Biochemist: A methionine on one of the target's strands sits in the middle of this site. The target is an IPExxxVDY family protein from Bacteroidota, and the binder is a nanobody, numbered sequentially along its chain.

The target sequence is MQSLFTAEELELSYPIIHGVVSSSHPVTLGFVLSQHPDFDVELYDDVVNYSKDSLHVAYRIKYLEDDTKCLLIKNKGTKELLYKKYKQVDYLICAMNEEEINTEIIEIIRKLSGIMICFALDNPNQKEILNFMQLQ

The starting nanobody is DVQLVESGGGLVQAGGSLGLSCAASGTNFEILAAGWYRQAPGKQREMVATSKSDGTLDYADSAKGRFTISRDNAKNTVYLQMNSLKPEDTAVYYCNYLLSISPLEFDQYWGQGTQVTVSS

Co-folded model of the target and the binder:
């Protein structure tokens, strides 16, 4: 990791994270996602909250229209929340190796069964962003 | 300060109809989603129908074609019209609101439940 990035530079360049409120179990939500014809979905391992070794269920979503990928990650892990500022958010949608998520993906997800709301979150601060940098 | 008042439950014969309502009141809030869940004895609470802020409606398979959710934002009230009721619809029905109480703050609120009993 280069020490060249400041918190401001990371906030300016970091892809927008979306929050999802849903009472669906992760398995159910994974199934609903996988049934959508524009998505290729698979279980994704290795999301770890650095501060507590908390493990978070995640799915990789590939948008077939443009081959971009994102993660849907359960906010509450085995030990703590991945994004503590948004404790009422059940899942996070995060970019993988990409600058932005196509807004069509967000619109599709917002309309899926079991999704109450999907919305853009504030950029993580310097301490919070470490949990998300591993995804790039 | 947020209060949910449910009404409309009761006993009805199979094939009959019943309308539920749930009014949300309290200090300033914005409704992000509202809906109905139910729980039969010994079972987990399940979604029946929800109405999202953009007008999108979401129904459980068991409710499609028989139940209609609607809401009146001026009255902060969500409704569930239940037609063609079956004994398996017997449950306690709960209203649920997802409310934004202040910028960047939101939470779910639940009613106390209203009993719906469908006799054969």
């Amino acid at each position: 990791m280069q020490s060249l990035f400041t918190a401001e530079e990371l906030e300016l360049s970091y892809p927008i994270i979306h929050g999802v409120v849903s009472s669906s179990h992760p398995v159910t939500l994974g199934f609903v996602l996988s049934q959508h014809p524009d998505f290729d979905v698979e279980l994704y391992d290795d999301v770890v909250n650095y501060s507590k070794d908390s493990l978070h269920v995640a799915y990789r979503i590939k948008y077939l229209e443009d081959d971009t990928k994102c993660l849907l990650i359960k906010n509450k892990g085995t030990k703590e929340l991945l994004y503590k500022k948004y404790k009422q958010v059940d899942y996070l949608i995060c970019a993988m190796n990409e600058e932005e998520i196509n807004t069509e993906i967000i619109e599709i997800i917002r309309k899926l069964s079991g999704i109450m709301i999907c919305f853009a979150l504030d950029n993580p601060n310097q301490k919070e962003i470490l949990n998300f940098m591993q995804l790039q | 300060d947020v209060q949910l008042v449910e009404s409309g439950g009761g006993l009805v014969q199979a094939g009959g109809s019943l309308g539920l309502s749930c009014a949300a009141s309290g200090t300033n809030f914005e409704i992000l989603a509202a809906g109905w869940y139910r729980q039969a004895p010994g079972k987990q609470r399940e979604m029946v129908a929800t109405s999202k802020s953009d007008g999108t409606l979401d129904y459980a398979d068991s409710a499609k074609g028989r139940f209609t959710i609607s809401r009146d934002n001026a009255k902060n009230t969500v409704y569930l019209q239940m037609n063609s009721l079956k004994p398996e619809d017997t449950a306690v029905y709960y209203c649920n609101y997802l409310l934004s109480i202040s910028p960047l703050e939101f939470d779910q609120y639940w009613g106390q439940g209203t009993q719906v009993t469908v006799s054969s």

Structural biologist: That methionine is the target's M116. Every structure and binding outcome here is computed, not measured. Each mutant is compared with the template, our best nanobody so far.

Biochemist: Take L32Y, D54I and D58N together. L32 in CDR1 rests on the target's I117. In CDR2, D54 grazes its R110, and D58 hydrogen-bonds to its S113 and G114 backbone. Which way does binding move?

Structural biologist: Sharply downward, in the prediction. No reliable complex emerges, and the three swaps can't be separated.

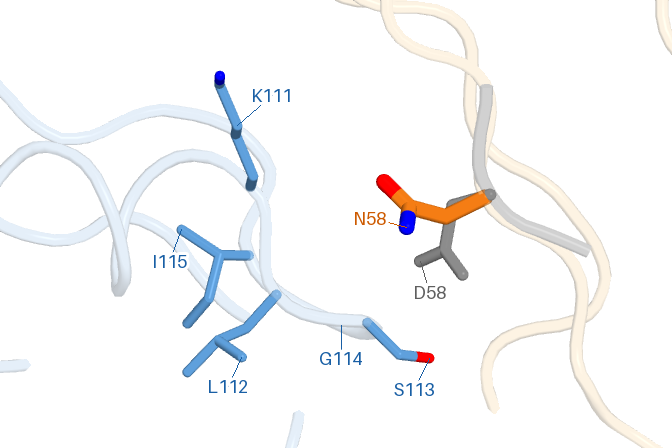
D58N near the target's S113 and G114, with the old side chain gray, the new one orange and target residues blue. The close-ups each come from a single predicted structure, whose polar contacts are dashed; only those that persist from model to model count as bonds in the text.

Biochemist: K52 in CDR2 hydrogen-bonds to the target's backbone at R110, L112 and I115. Could K52F boost affinity?

Structural biologist: No, predicted binding falls steeply, with no dependable pose. Lysine's ammonium group probably satisfies backbone carbonyls where a target helix ends, which a phenyl ring cannot do.

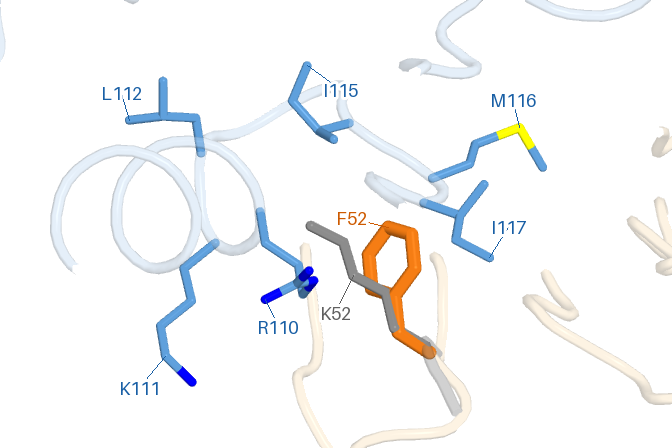
K52F beside the target's R110, L112 and I115.

Biochemist: Now T56S, L98V and D107G. T56 has no lasting contact. In CDR3, L98 packs against the target's V21, M116 and I117, and D107 brushes its Q88. Is this a stronger binder?

Structural biologist: No, it's predicted to be weaker, and its placement is uncertain. Valine may fall short of that hydrophobic patch, though the other swaps could contribute.

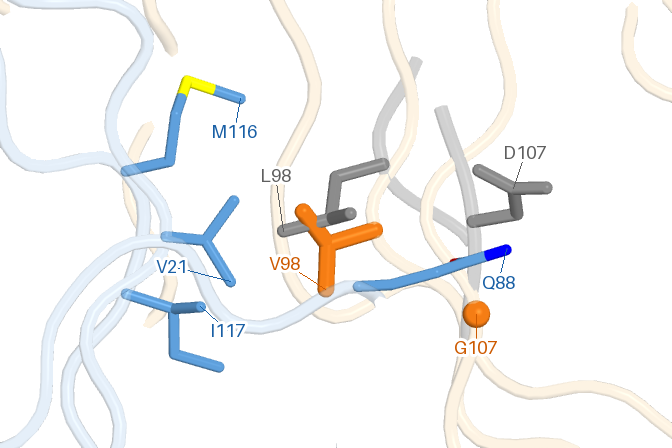
L98V and D107G with the target's V21, Q88, M116 and I117.

Biochemist: Q108 in CDR3 lies against the target's M116. With Q108R, is binding tightened or loosened?

Structural biologist: Tightened, by the look of the model. Arginine forms a salt bridge with the target's D90 and hydrogen-bonds to its S23 and S22 backbone. Its reach and positive charge seem suited to this polar spot. Q108R enters the template.

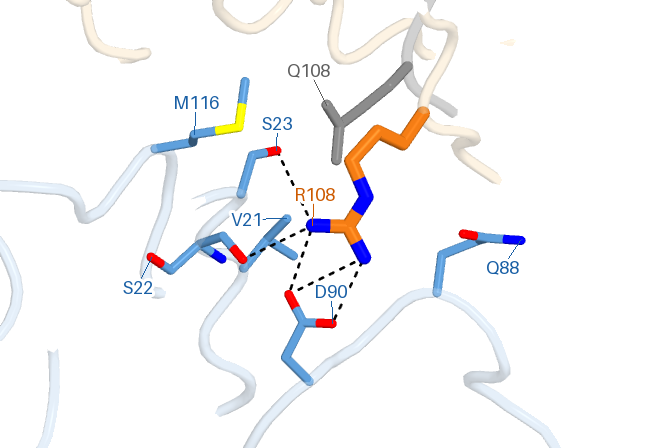
Q108R among the target's S22, S23, D90 and M116.

Biochemist: N96 in CDR3 hydrogen-bonds to the target's S23. Is N96I likely to hurt?

Structural biologist: No, it's expected to help. Isoleucine gives up that bond and packs against the target's M116. Covering the greasy methionine is apparently worth more, so N96I is kept too.

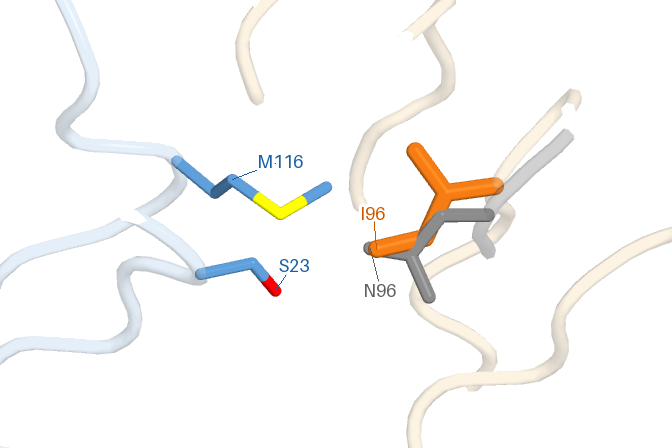
N96I near the target's S23 and M116.

Biochemist: A33 in CDR1 also touches the target's M116. Where does A33L take binding?

Structural biologist: Predicted binding stays put. Leucine still meets M116, but the nanobody's L98 loses its hold on that residue and on the target's V21. The added bulk seems merely to redistribute packing, so alanine stays.

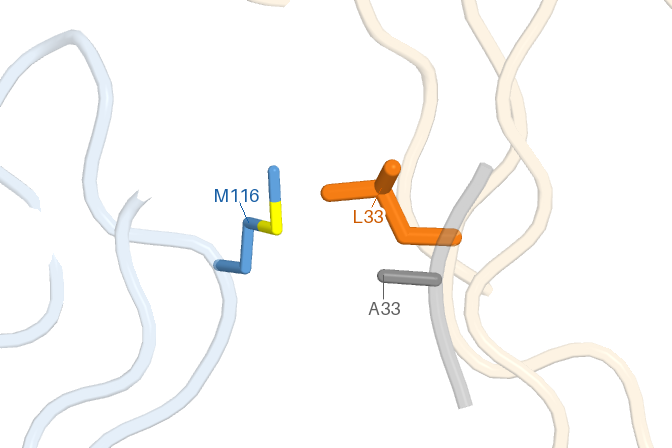
A33L beside the target's M116.

Biochemist: Back to L98, on the target's V21, M116 and I117. Could L98Q improve affinity?

Structural biologist: No, it's predicted to reduce it greatly, leaving no convincing complex. Glutamine is about leucine's size, but its polar amide probably fits poorly among nonpolar side chains.

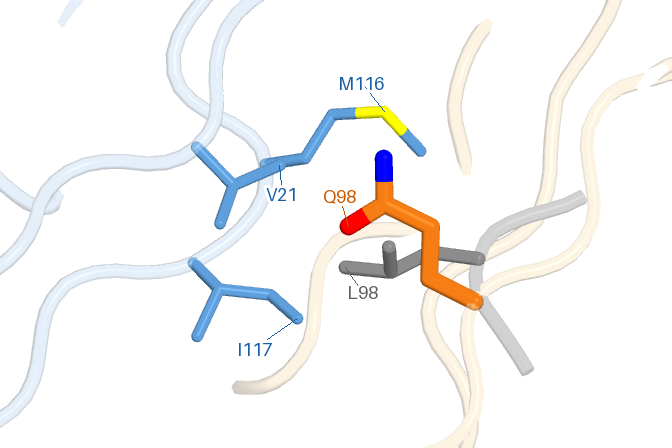
L98Q with the target's V21, M116 and I117.

Biochemist: Consider K52L, D58N and L104R. K52 and D58 bond to the target's stretch from R110 to I115, while L104 in CDR3 skims its Y86 and D122. Does this mutant bind more strongly?

Structural biologist: No, the model makes it far weaker and can't place it reliably. Leucine, like phenylalanine, cannot replace lysine's hydrogen bonds, a plausible cause that isn't isolated here.

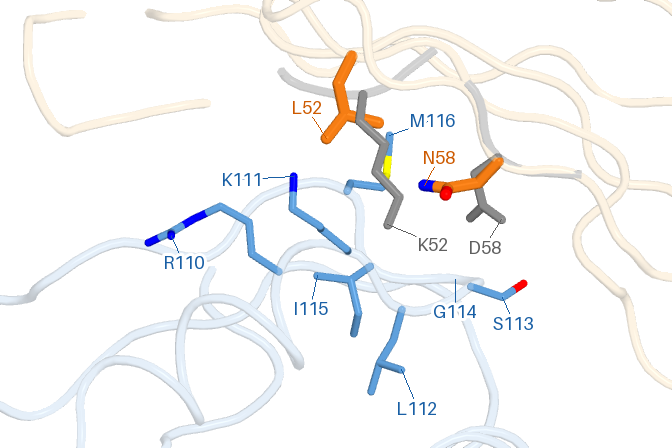
K52L and D58N along the target's R110, L112, S113, G114 and I115.

Biochemist: L98G removes the side chain lying on the target's V21, M116 and I117. Tighter or looser?

Structural biologist: Looser, in the prediction. Glycine loses V21 and hardly reaches the other two. Along with the glutamine result, that suggests the patch needs nonpolar filling.

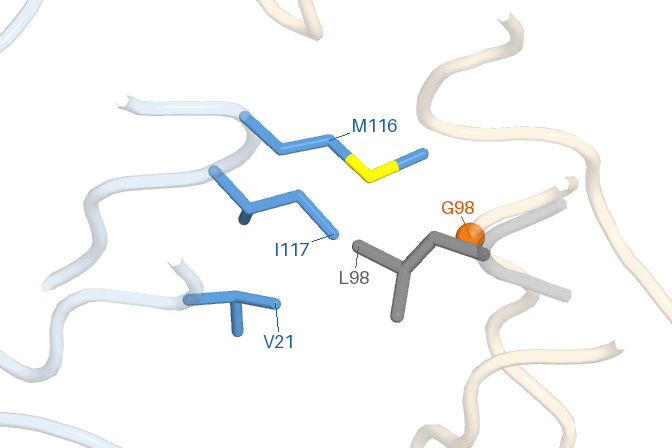
L98G facing the target's V21, M116 and I117.

Biochemist: What about D58T, L104M and F106Y? D58 bonds to the target's S113 and G114, L104 grazes its Y86 and D122, and F106 in CDR3 packs against its V21, Q88, V89 and F119. Do they hurt?

Structural biologist: Yes, predicted binding suffers badly, and no trustworthy pose remains. Threonine might miss aspartate's bonds, or tyrosine might bury a hydroxyl unfavorably; I can't tell which matters.

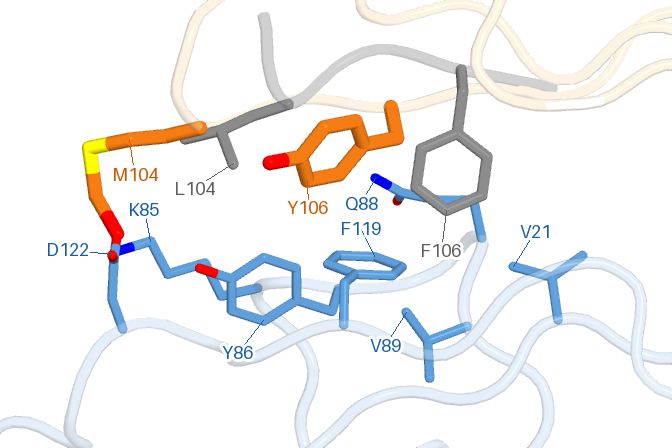
F106Y and L104M near the target's V21, Y86, Q88, V89 and F119.

Biochemist: Then L98F, F106W and D107V. L98 and F106 share the hydrophobic surface around the target's V21, and D107 lies against its Q88. Which direction?

Structural biologist: Far downward, as modelled, without a settled pose. Enlarging both side chains may overcrowd that surface, though D107V could also be involved.

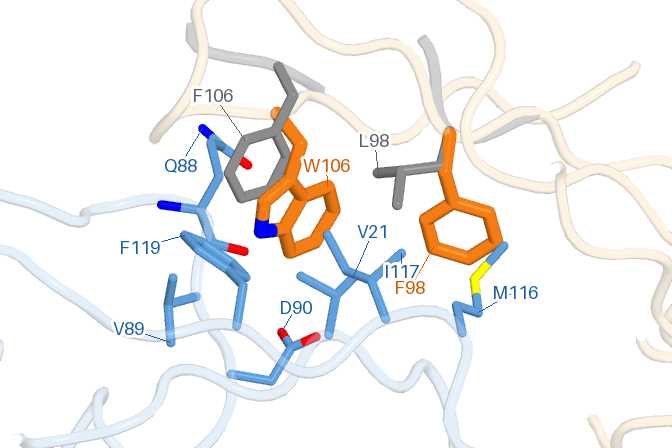
F106W and L98F with the target's V21, Q88, M116, I117 and F119.

Biochemist: T50 in CDR2 makes no steady contact. Could T50I raise affinity?

Structural biologist: Yes, the prediction is that it does. Isoleucine packs onto the target's G114, and the nanobody's framework Y37 gains hydrogen bonds to the target's S24. Glycine leaves its backbone exposed, which a larger nonpolar group can presumably cover. T50I joins the template.

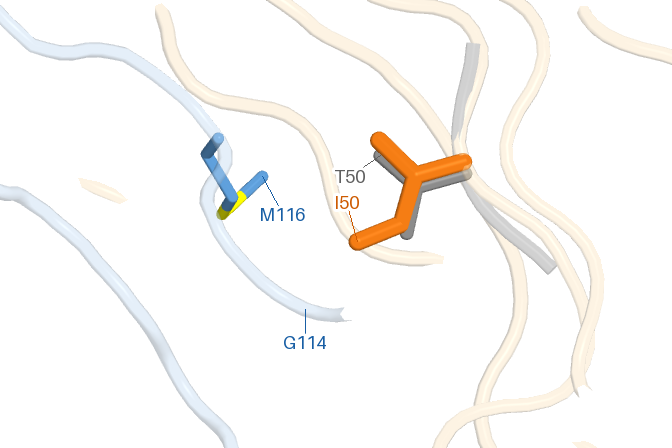
T50I near the target's G114 and M116.

Biochemist: Next come N28T, S53H and S100G. N28 and S100 stay clear of the target, and S53 in CDR2 just reaches its I117. Is this mutant stronger?

Structural biologist: Yes, it's modelled as stronger. Histidine lies against I117, and its backbone hydrogen-bonds to the target's M116 backbone. The nanobody's P103 and L104 also settle onto the target's F119 and Y86, respectively. T28 and G100 make no steady contact but could alter loop shape, so histidine can't take sole credit. All three carry forward.

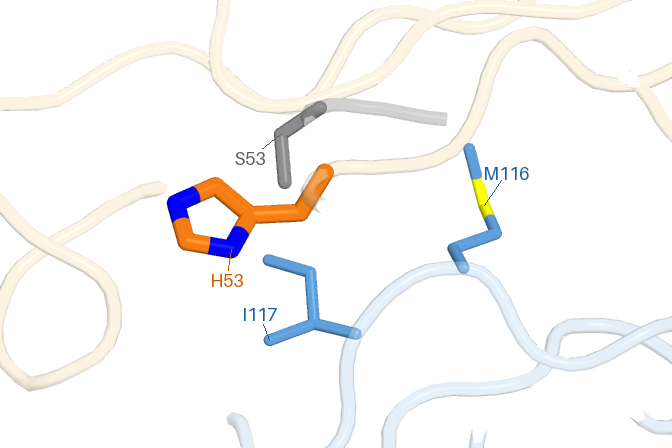
S53H beside the target's M116 and I117.

Biochemist: F29 in CDR1 has no lasting target contact. Does F29L tighten or loosen binding?

Structural biologist: Seemingly neither, in the model. Leucine also stays off the target, which probably explains it. The template keeps phenylalanine.

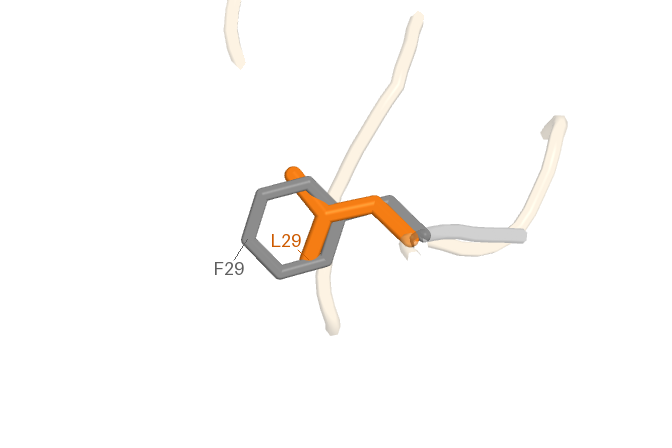
F29L, with no target residue close enough to draw.

Biochemist: E105 in CDR3 only brushes the target's Q88. Would E105N hurt?

Structural biologist: No, the predicted interaction stays about the same. Asparagine has no steady partner, so the charge here appears dispensable. The swap isn't kept.

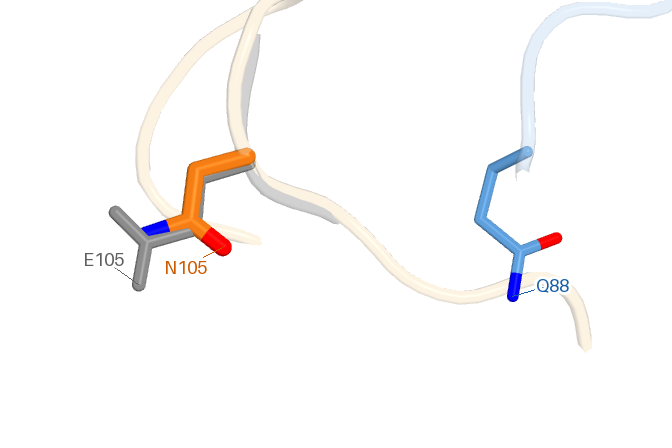
E105N near the target's Q88.

Biochemist: I96 packs against the target's M116. How does I96V move binding?

Structural biologist: Hardly at all, by prediction. Valine still reaches the methionine, so either branched nonpolar side chain seems to serve. Isoleucine remains.

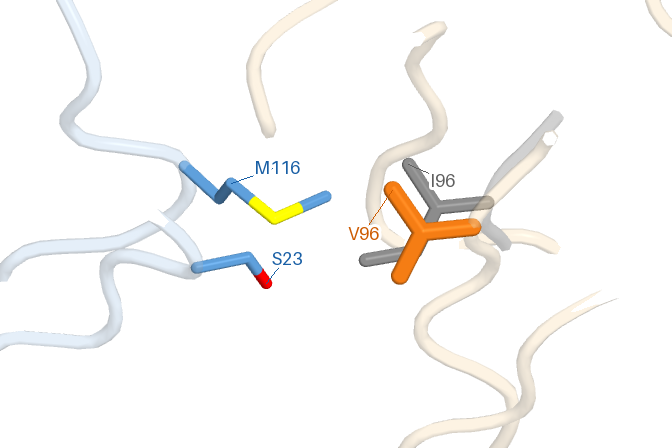
I96V with the target's S23 and M116.

Biochemist: D58 hydrogen-bonds to the target's S113 and G114 backbone. Could D58Q alone boost affinity?

Structural biologist: No, it's expected to reduce it. Glutamine keeps the G114 bond and still touches S113, but loses the hydrogen bond to it. Aspartate's short, charged side chain probably fits this loop better, consistent with the earlier asparagine and threonine mutants.

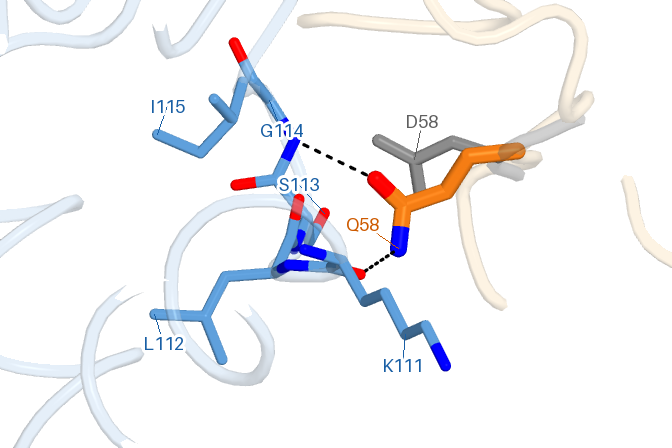
D58Q beside the target's S113 and G114.

Biochemist: Take F29L, P103L and L104Q. F29 is off the interface, P103 in CDR3 rests on the target's F119, and L104 packs against its Y86, F119 and L121, with a backbone bond to its Q88. Is this one stronger?

Structural biologist: No, it's predicted to bind about as well. L29 stays clear, L103 covers the target's I117 and F119, and Q104 trades leucine's contacts for a hydrogen bond to its Y86. Gains and losses may cancel. The template stands.

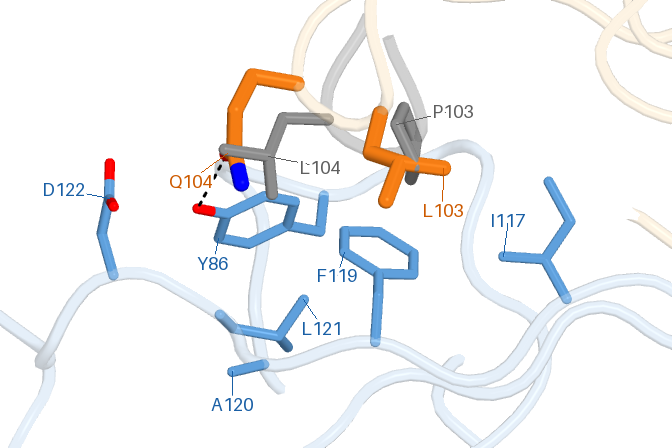
L104Q and P103L near the target's Y86, I117, F119 and L121.

Biochemist: Which design is best overall?

Structural biologist: The one carrying N28T, T50I, S53H, N96I, S100G and Q108R. Its modelled interface is confident, and it is predicted to bind far better than the starting nanobody.

Its sequence is DVQLVESGGGLVQAGGSLGLSCAASGTTFEILAAGWYRQAPGKQREMVAISKHDGTLDYADSAKGRFTISRDNAKNTVYLQMNSLKPEDTAVYYCIYLLGISPLEFDRYWGQGTQVTVSS

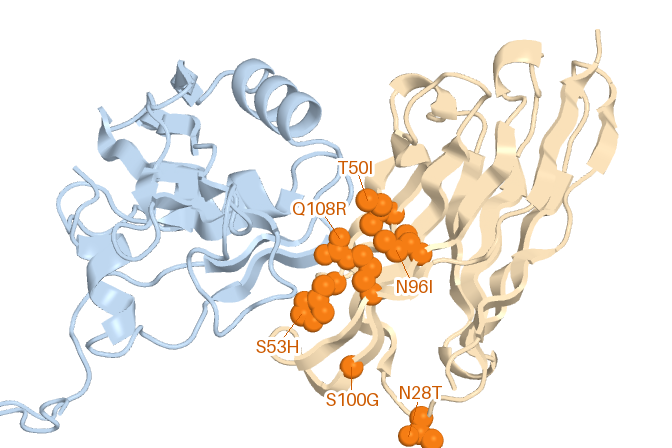
The whole final complex, with the target pale blue, the binder pale orange and side chains that differ from the start as orange spheres.

Biochemist: So what does this target want from a binder?

Structural biologist: The predictions favor nonpolar cover over the target's V21, G114, M116 and I117, supplied by the nanobody's I50, leucine at 98, and isoleucine or valine at 96. The nanobody's F106 and H53 extend that cover, though neither was changed alone.

They also favor specific polar partners around that patch: lysine at 52 for the target's backbone from R110 to I115, aspartate at 58 for its S113 and G114, and arginine at 108 for its D90 and S23.

Nanobody positions 29, 33 and 105 tolerate the swaps tried, as do 103 and 104 when changed together. The predictions argue against a hydrophobic residue at 52, glutamine at 58, and glutamine or glycine at 98. Larger aromatics at 98 and 106 also look risky, though that evidence comes only from combined swaps.